Side-chain replacements in a minibinder against GldH

The starting design is a 64-residue minibinder that lays its strands and loops against the gliding motility lipoprotein GldH from Bacteroidota. All structures and outcomes here are computed predictions about the interface, not measurements.

Target: MKKVSFNKFLLASIIITAFHGCATIDVFEKNTPIPGNKWSRDFAATGSFEITDTASYYNIYIVLRHTDSYNYNNIWLNVGVMSPGDSMRFQKMDLTLGNDRDGWEGTGMNDIWEVRKLLFGQPRRFVRPGSYNFSIRHIMRDDPLPHVMSAGLRIEKAP

Starting design: MTYLKHKGKLYLVLSQQPKNNPTKVFVTIYELDKDDNIIGSKDMTADNSDEEVILEEVKELLDK

The predicted pose of the binder on its target:
């Protein structure tokens, strides 16, 4: 008689229930942790998401988390998005994270700051249903770029 | 950031202002191919000045 079998079954039930609850939220977000908070230029934050509704408009955000020790008021990114059936298309971005007068933009907690920046400046429809892939790399001169904790993509239906 | 076409080549000129150092700017110049890929880079440090002045310094660097 092994208690491990019963515990594995109960754990599996909890995991399924948790994923089902998350699946009812009309939001996609994936944030990739940056190893050691030191973002190598060769390290891409990647992911994929599924689109079935091509009629709705979506807000698409770049999400960054950094510490108070981040050394610059901005960050340069190369952001790729691959639609179903297409090659990946890249956009170079210069994102403001703060300024010396007003401090860091976004939401701060425990010396960690999160910013959300619209990828396209406005809501967009997706052209095709299916699996989309994204890639986010920094193109700052620093290699590695320290004090960045995560980079990711957030997608939600626009009102 | 500023796109610069110089002698038939396309560049992306990016400036960083380090926190708490208002007199300097770090400038990175990326050479781009026709598909917007970075195929080369140069760096320079400039006095924090008008963008036009910095772009002229960039052109001088590219001509060396």
């Amino acid at each position: 008689m092994k208690k491990v079998s019963f515990n594995k079954f109960l754990l599996a039930s909890i995991i399924i229930t948790a994923f089902h609850g998350c699946a009812t939220i009309d939001v996609f977000e994936k944030n990739t942790p940056i190893p050691g908070n030191k973002w190598s230029r060769d390290f891409a934050a990647t992911g994929s998401f599924e689109i079935t509704d091509t009629a709705s408009y979506y807000n698409i955000y770049i999400v960054l988390r950094h510490t108070d020790s981040y050394n610059y008021n901005n960050i340069w990114l190369n952001v790729g998005v691959m639609s179903p059936g297409d090659s990946m298309r890249f956009q170079k971005m210069d994102l403001t994270l703060g300024n010396d007068r007003d401090g860091w933009e976004g939401t701060g907690m425990n010396d960690i700051w999160e910013v959300r920046k619209l990828l396209f400046g406005q809501p967009r429809r997706f052209v095709r249903p299916g699996s989309y892939n994204f890639s986010i790399r920094h193109i700052m001169r620093d290699d590695p770029l320290p004090h960045v904790m995560s980079a990711g993509l957030r997608i939600e239906k626009a009102p | 950031m500023t796109y610069l076409k110089h002698k038939g080549k396309l560049y992306l000129v990016l400036s960083q202002q380090p926190k708490n150092n208002p007199t300097k700017v770090f400038v990175t110049i990326y050479e781009l191919d026709k598909d917007d890929n970075i195929i080369g880079s140069k760096d320079m440090t400039a006095d924090n000045s008008d963008e036009e002045v910095i772009l002229e310094e960039v052109k001088e660097l590219l001509d060396k």

The binder's Leu14, Gln16, Phe26, Thr28 and Tyr30 cover a target surface formed by Tyr72, Trp76, Ile139, Met140 and Arg141. Binder loops reach target Asn71, Lys92, Asp100 and Trp104. Each variant is made from the parent, meaning the best design so far, and compared with it.

1. Binder Gln16 rests against target Tyr72, Trp76, Met140 and Arg141, Gln17 grazes target Tyr72 and Asn73, and Asp43 meets target Arg141. Do Q16W, Q17N and D43E together improve or worsen predicted binding? Prediction: They worsen it, and the parent stays. No reliable bound arrangement emerges. Tryptophan may crowd position 16, but its effect cannot be separated from the others.

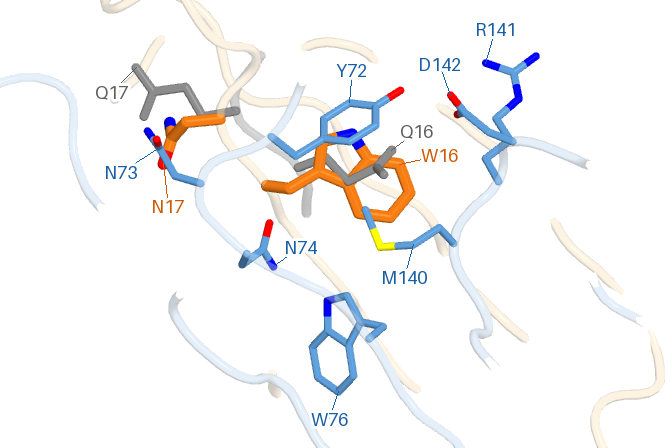
Q16W and Q17N near target Tyr72, Trp76 and Arg141, with old side chains gray, new ones orange and target residues blue. Only one of the repeated predictions is pictured each time, with dashes for its possible hydrogen bonds; a bond that most other predictions lack is treated as absent in the text.

2. Leu14, in the binder's second strand, lies against target Trp76. In which direction does L14F shift predicted affinity? Prediction: Neither; it is about unchanged, and the parent is kept. Phe14 reaches target Lys92 and Ile139 as well as Trp76, and binder Gln16 gains a hydrogen bond to target Asp142. The ring seems to fit, but leucine may already supply the useful hydrophobic contact.

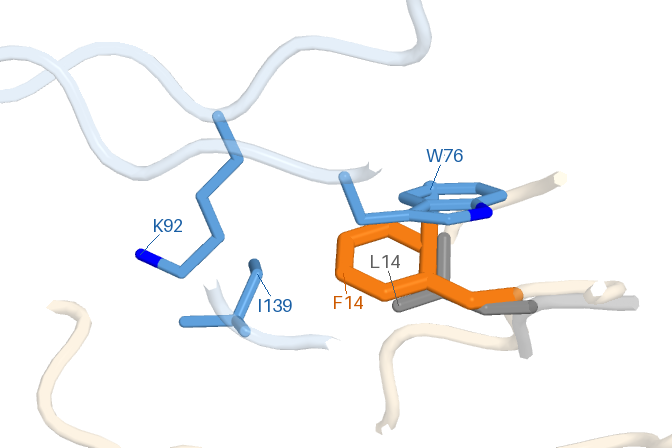
L14F beside target Trp76, Lys92 and Ile139.

3. Binder Met1 touches target Lys92, Met93 and Asp94, Gln16 sits by target Tyr72 and Trp76, Tyr30 hydrogen-bonds to the backbone of target Ile139, and Ile38 meets target Lys92. Claim: M1Y, Q16F, Y30M and I38F make a better predicted binder. Agree or disagree? Prediction: Disagree; it is about equal and is not adopted. Phe16 and Phe38 keep the old contacts, Tyr1 only brushes target Trp76, and Met30 has no stable partner. Gains and losses may cancel.

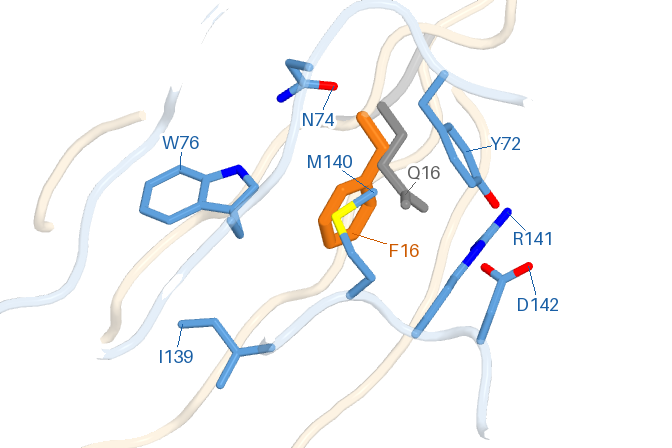
Q16F among target Tyr72, Trp76, Met140 and Arg141.

4. Gln16, in the binder's second strand, contacts target Tyr72, Trp76, Met140 and Arg141. Is the design improved by Q16E? Prediction: It appears not; modelled binding is similar, so glutamine remains. Glu16 leaves target Trp76 and hydrogen-bonds to the backbone of target Arg141. It also lies near target Asp142, whose like charge may offset that bond.

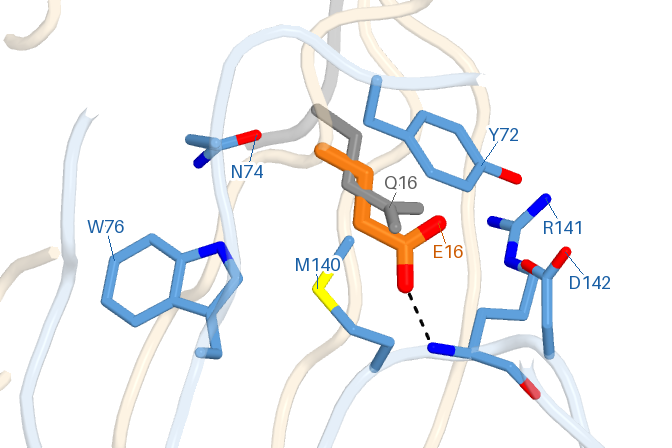
Q16E near target Tyr72, Arg141 and Asp142.

5. Binder Lys19 makes a backbone hydrogen bond with target Asn71 and leans on target Tyr72 and Trp104. Binder Val27 skims target Arg141, and Asp36 forms a salt bridge with target Lys92. Do K19D, V27E and D36H cost anything? Prediction: Yes, expected binding falls, and the parent stands. The variant cannot be placed with confidence. Removing the salt bridge or bringing an acid near target Asp100 could contribute.

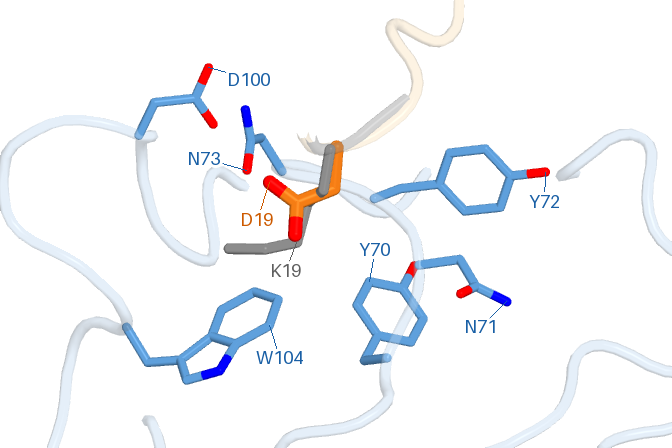
K19D near target Asn71, Tyr72, Asp100 and Trp104.

6. Binder Gln16 is an uncharged residue next to target Tyr72, Trp76, Met140 and Arg141. Would one anticipate Q16K binding less well than the parent? Prediction: Yes, weaker binding is anticipated, and lysine is dropped. No dependable pose results. Since glutamate is tolerated here, as is phenylalanine in a combined variant, positive charge beside target Arg141 is a plausible cause.

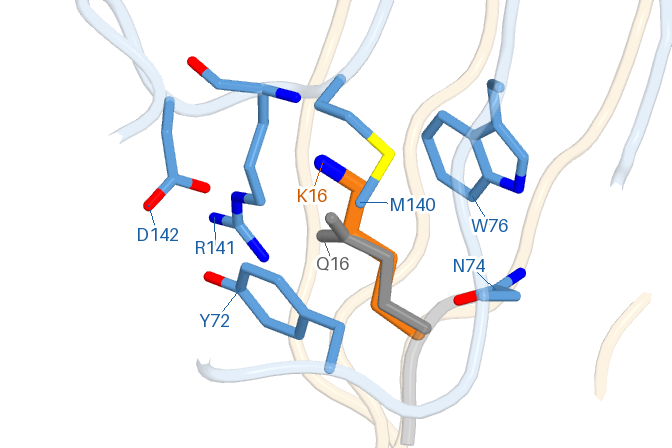
Q16K, laid onto the parent's pose, near target Tyr72, Trp76 and Arg141.

7. Binder Leu14 offers a nonpolar surface to target Trp76. Does L14Y improve or worsen predicted binding? Prediction: It worsens it, so leucine stays. The binder's position becomes uncertain. Phenylalanine is neutral in this same parent, which points to tyrosine's hydroxyl: it may lack room, or be buried without a hydrogen-bond partner.

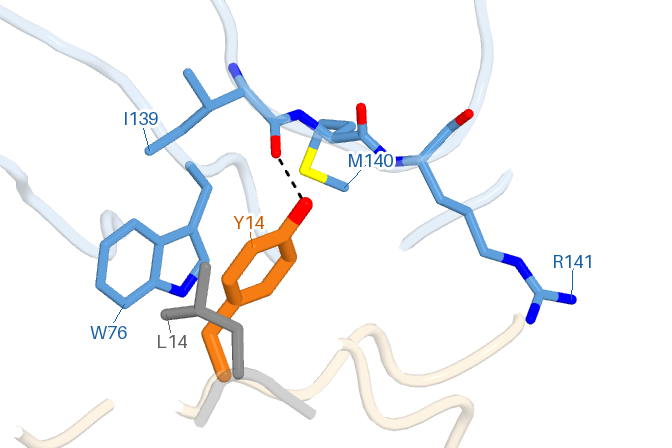
L14Y beside target Trp76, Ile139 and Met140.

8. Ser41, in the binder's fourth strand, has no lasting target contact. Which way does S41Q move predicted affinity? Prediction: Upward by a large margin, and this variant becomes the parent. Binder Gln41 hydrogen-bonds to target Arg41, probably because its longer side chain spans a gap that serine cannot. The interface also shifts: binder Gln16 bonds to the backbone of target Arg141, Leu14 reaches target Ile139, and target Trp76 gains binder Met1 while losing Gln16 and Thr28.

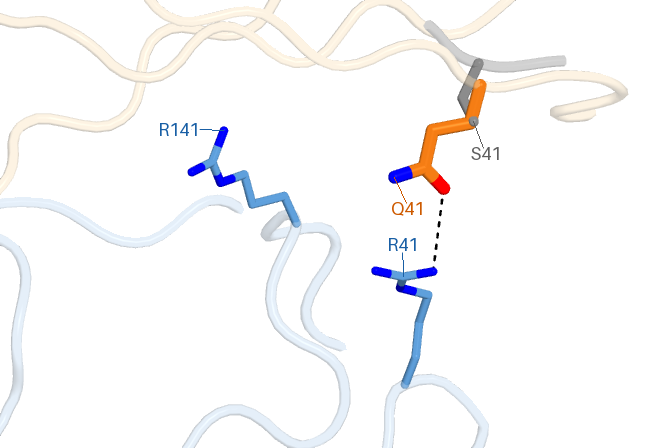
S41Q with target Arg41 and Arg141.

9. In this parent, the binder's loop residue Lys19 pairs its backbone with target Asn71 and touches target Trp104. Claim: K19V makes a better predicted binder. Agree or disagree? Prediction: Agree, and it is carried forward. Val19 keeps the backbone bond and nestles against target Asn71, Tyr72, Asn73 and Trp104. A compact nonpolar side chain seems to suit this partly aromatic site better than a long, charged one.

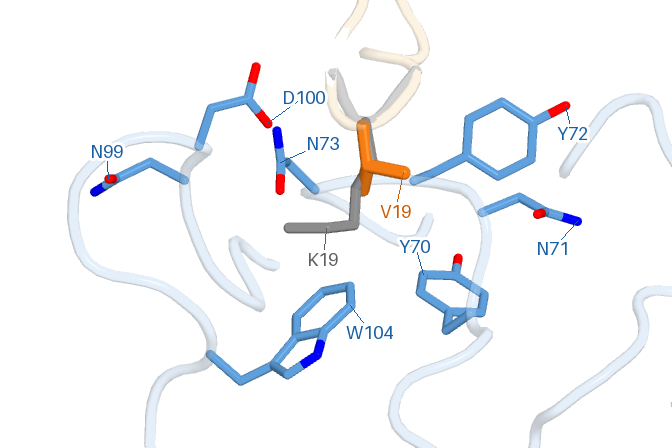
K19V among target Asn71, Tyr72, Asn73 and Trp104.

10. Binder Gln17 has backbone hydrogen bonds with target Asn73 and Asn74, Pro22 grazes target Asp100, and Tyr30 bonds to the backbone of target Ile139. Do Q17N, P22A and Y30H improve the design? Prediction: It appears not; modelled binding is far worse, and none is kept. Asn17 preserves the backbone bonds, Ala22 loses touch, and His30 meets target Ile139 without the hydrogen bond. That loss may matter, although variant 3 gives up the same bond with no net penalty.

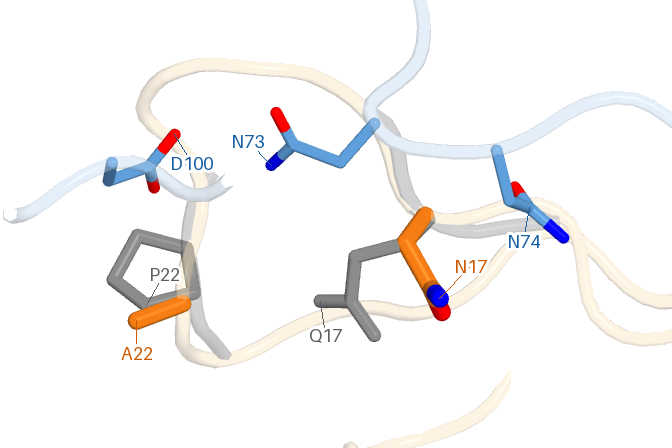
Q17N and P22A near target Asn73, Asn74 and Asp100.

11. The binder's loop residue Gln17 holds target Asn73 and Asn74 through backbone hydrogen bonds. Does Q17Y cost any binding? Prediction: No, computed binding improves, giving a new parent. Tyr17 retains those bonds and also lies against target Asn74. Its ring probably adds contact surface without disturbing the backbone pairing.

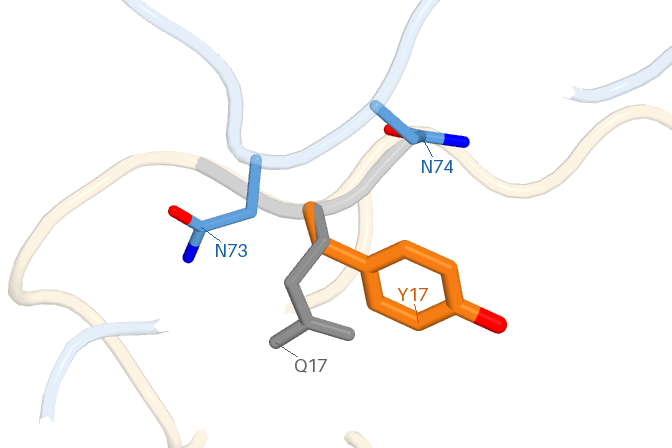
Q17Y beside target Asn73 and Asn74.

12. Binder Leu14 contacts target Trp76 and Ile139, Ser15 makes backbone hydrogen bonds to target Asn74 and Trp76, and Leu32 just reaches target Lys92. Would one anticipate weaker binding from L14F, S15G and L32Y? Prediction: Yes, much weaker binding is anticipated; the parent remains. Phe14 and Gly15 keep their partners and Tyr32 settles against target Lys92, but hydrogen bonds vanish between binder Gln41 and target Arg41, and between binder Asp36 and target Lys92. Glycine may loosen the strand, or the added rings may shift the fit.

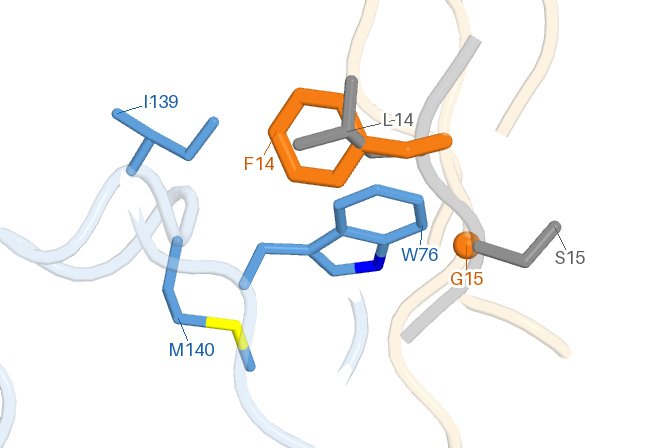
L14F and S15G near target Trp76, Ile139 and Met140.

13. Binder Met1 and Leu14 both touch target Trp76, Leu14 also meets target Ile139, and Leu32 brushes target Lys92. Do M1Y, L14F and L32F improve or worsen predicted binding? Prediction: They worsen it greatly and are discarded. Tyr1 and Phe14 keep the same partners, Phe32 has none, and binder Asp36 loses its backbone bond to target Lys92. These modest changes do not explain so large a drop.

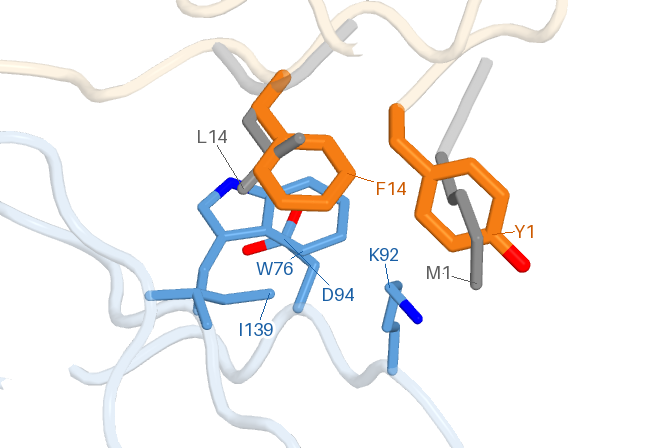
L14F and M1Y near target Trp76, Lys92 and Ile139.

14. Binder Met1 rests on target Trp76, Ser15 has backbone bonds to target Asn74 and Trp76, and Phe26, in the third strand, lies against target Tyr72 and Arg141. In which direction do M1P, S15K and F26D shift predicted affinity? Prediction: Upward, and all three enter the parent. Pro1 and Lys15 keep the earlier contacts, while Asp26 adds a hydrogen bond to target Tyr72 and a salt bridge with target Arg141. Binder Tyr30 also gains a bond to the backbone of target Met140. Charge pairing is a likely contributor, though no variant isolates F26D.

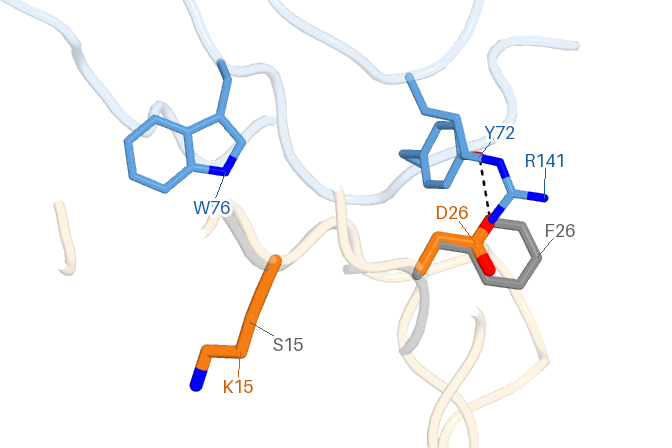
F26D and S15K with target Tyr72, Trp76 and Arg141.

15. Binder Gln41 hydrogen-bonds to target Arg41. Claim: Q41D is a better predicted binder than the parent. Agree or disagree? Prediction: Disagree; it is expected to bind worse, and glutamine stays. Asp41 scarcely reaches the arginine. Its charge is complementary, but like serine it is probably too short.

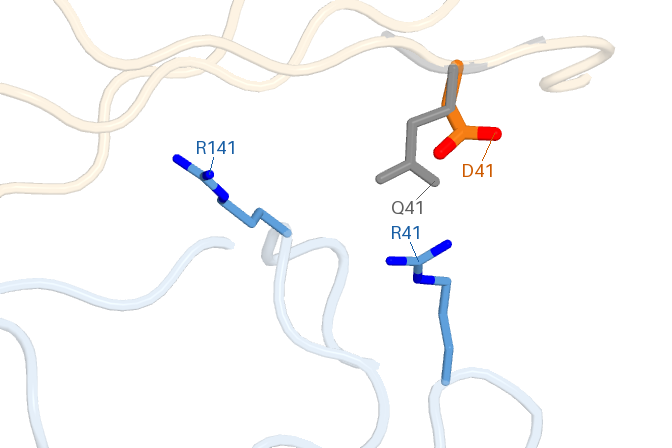
Q41D with target Arg41 and Arg141.

16. Binder Asn20 makes a backbone hydrogen bond to target Asp100, and Ile38 grazes target Ile139. Lys5, in the binder's first strand, and Glu51, in its helix, have no stable target contact. Do K5E, N20G, I38F and E51I improve the design? Prediction: It appears so; modelled binding rises, and all are kept. Gly20 retains the backbone bond, Glu5 and Ile51 stay off the interface, and Phe38 spans target Lys92 and Ile139. The larger ring may fill a gap, but the credit cannot be assigned to it alone.

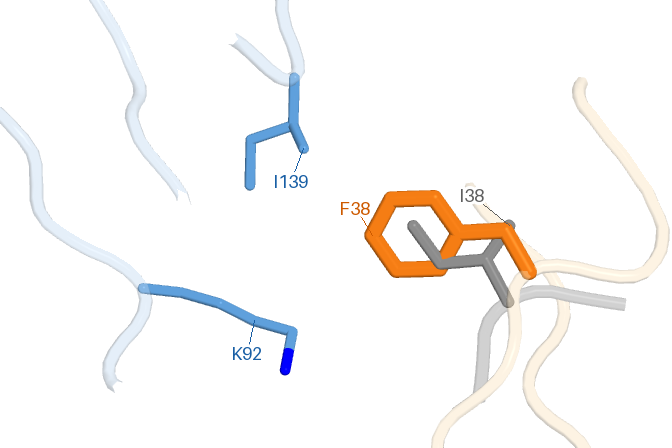
I38F beside target Lys92 and Ile139.

Variant 16 is the best design overall, with a confidently modelled interface and far better predicted binding than the start. It carries M1P, K5E, S15K, Q17Y, K19V, N20G, F26D, I38F, S41Q and E51I.

Final design: PTYLEHKGKLYLVLKQYPVGNPTKVDVTIYELDKDDNFIGQKDMTADNSDIEVILEEVKELLDK

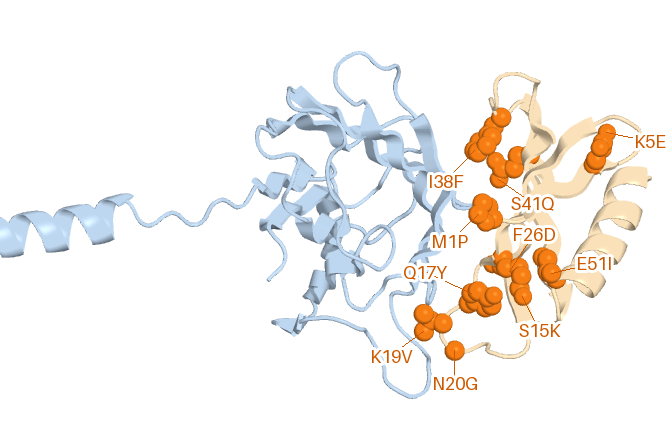
The final complex, with the target pale blue, the binder pale orange and side chains that differ from the start as orange spheres.

Against this target, the predictions favor a binder whose backbone at positions 15, 17, 19 and 20 hydrogen-bonds along target Asn71, Asn73, Asn74, Trp76 and Asp100. The clearest side-chain preferences are a long polar glutamine at 41 to reach target Arg41, a compact valine at 19 by target Trp104, and tyrosine at 17 against target Asn74. Binder Leu14, Gln16 and Tyr30 cover the target's Trp76 and Ile139 to Arg141. Aspartate at 26, facing target Tyr72 and Arg141, and phenylalanine at 38 are favored only as parts of combined replacements.

The predictions disfavor lysine at binder position 16, tyrosine at 14, and short side chains at 41, even an acidic one. Variants that put aromatic rings at both 14 and 32 also fare poorly, although other replacements accompany them.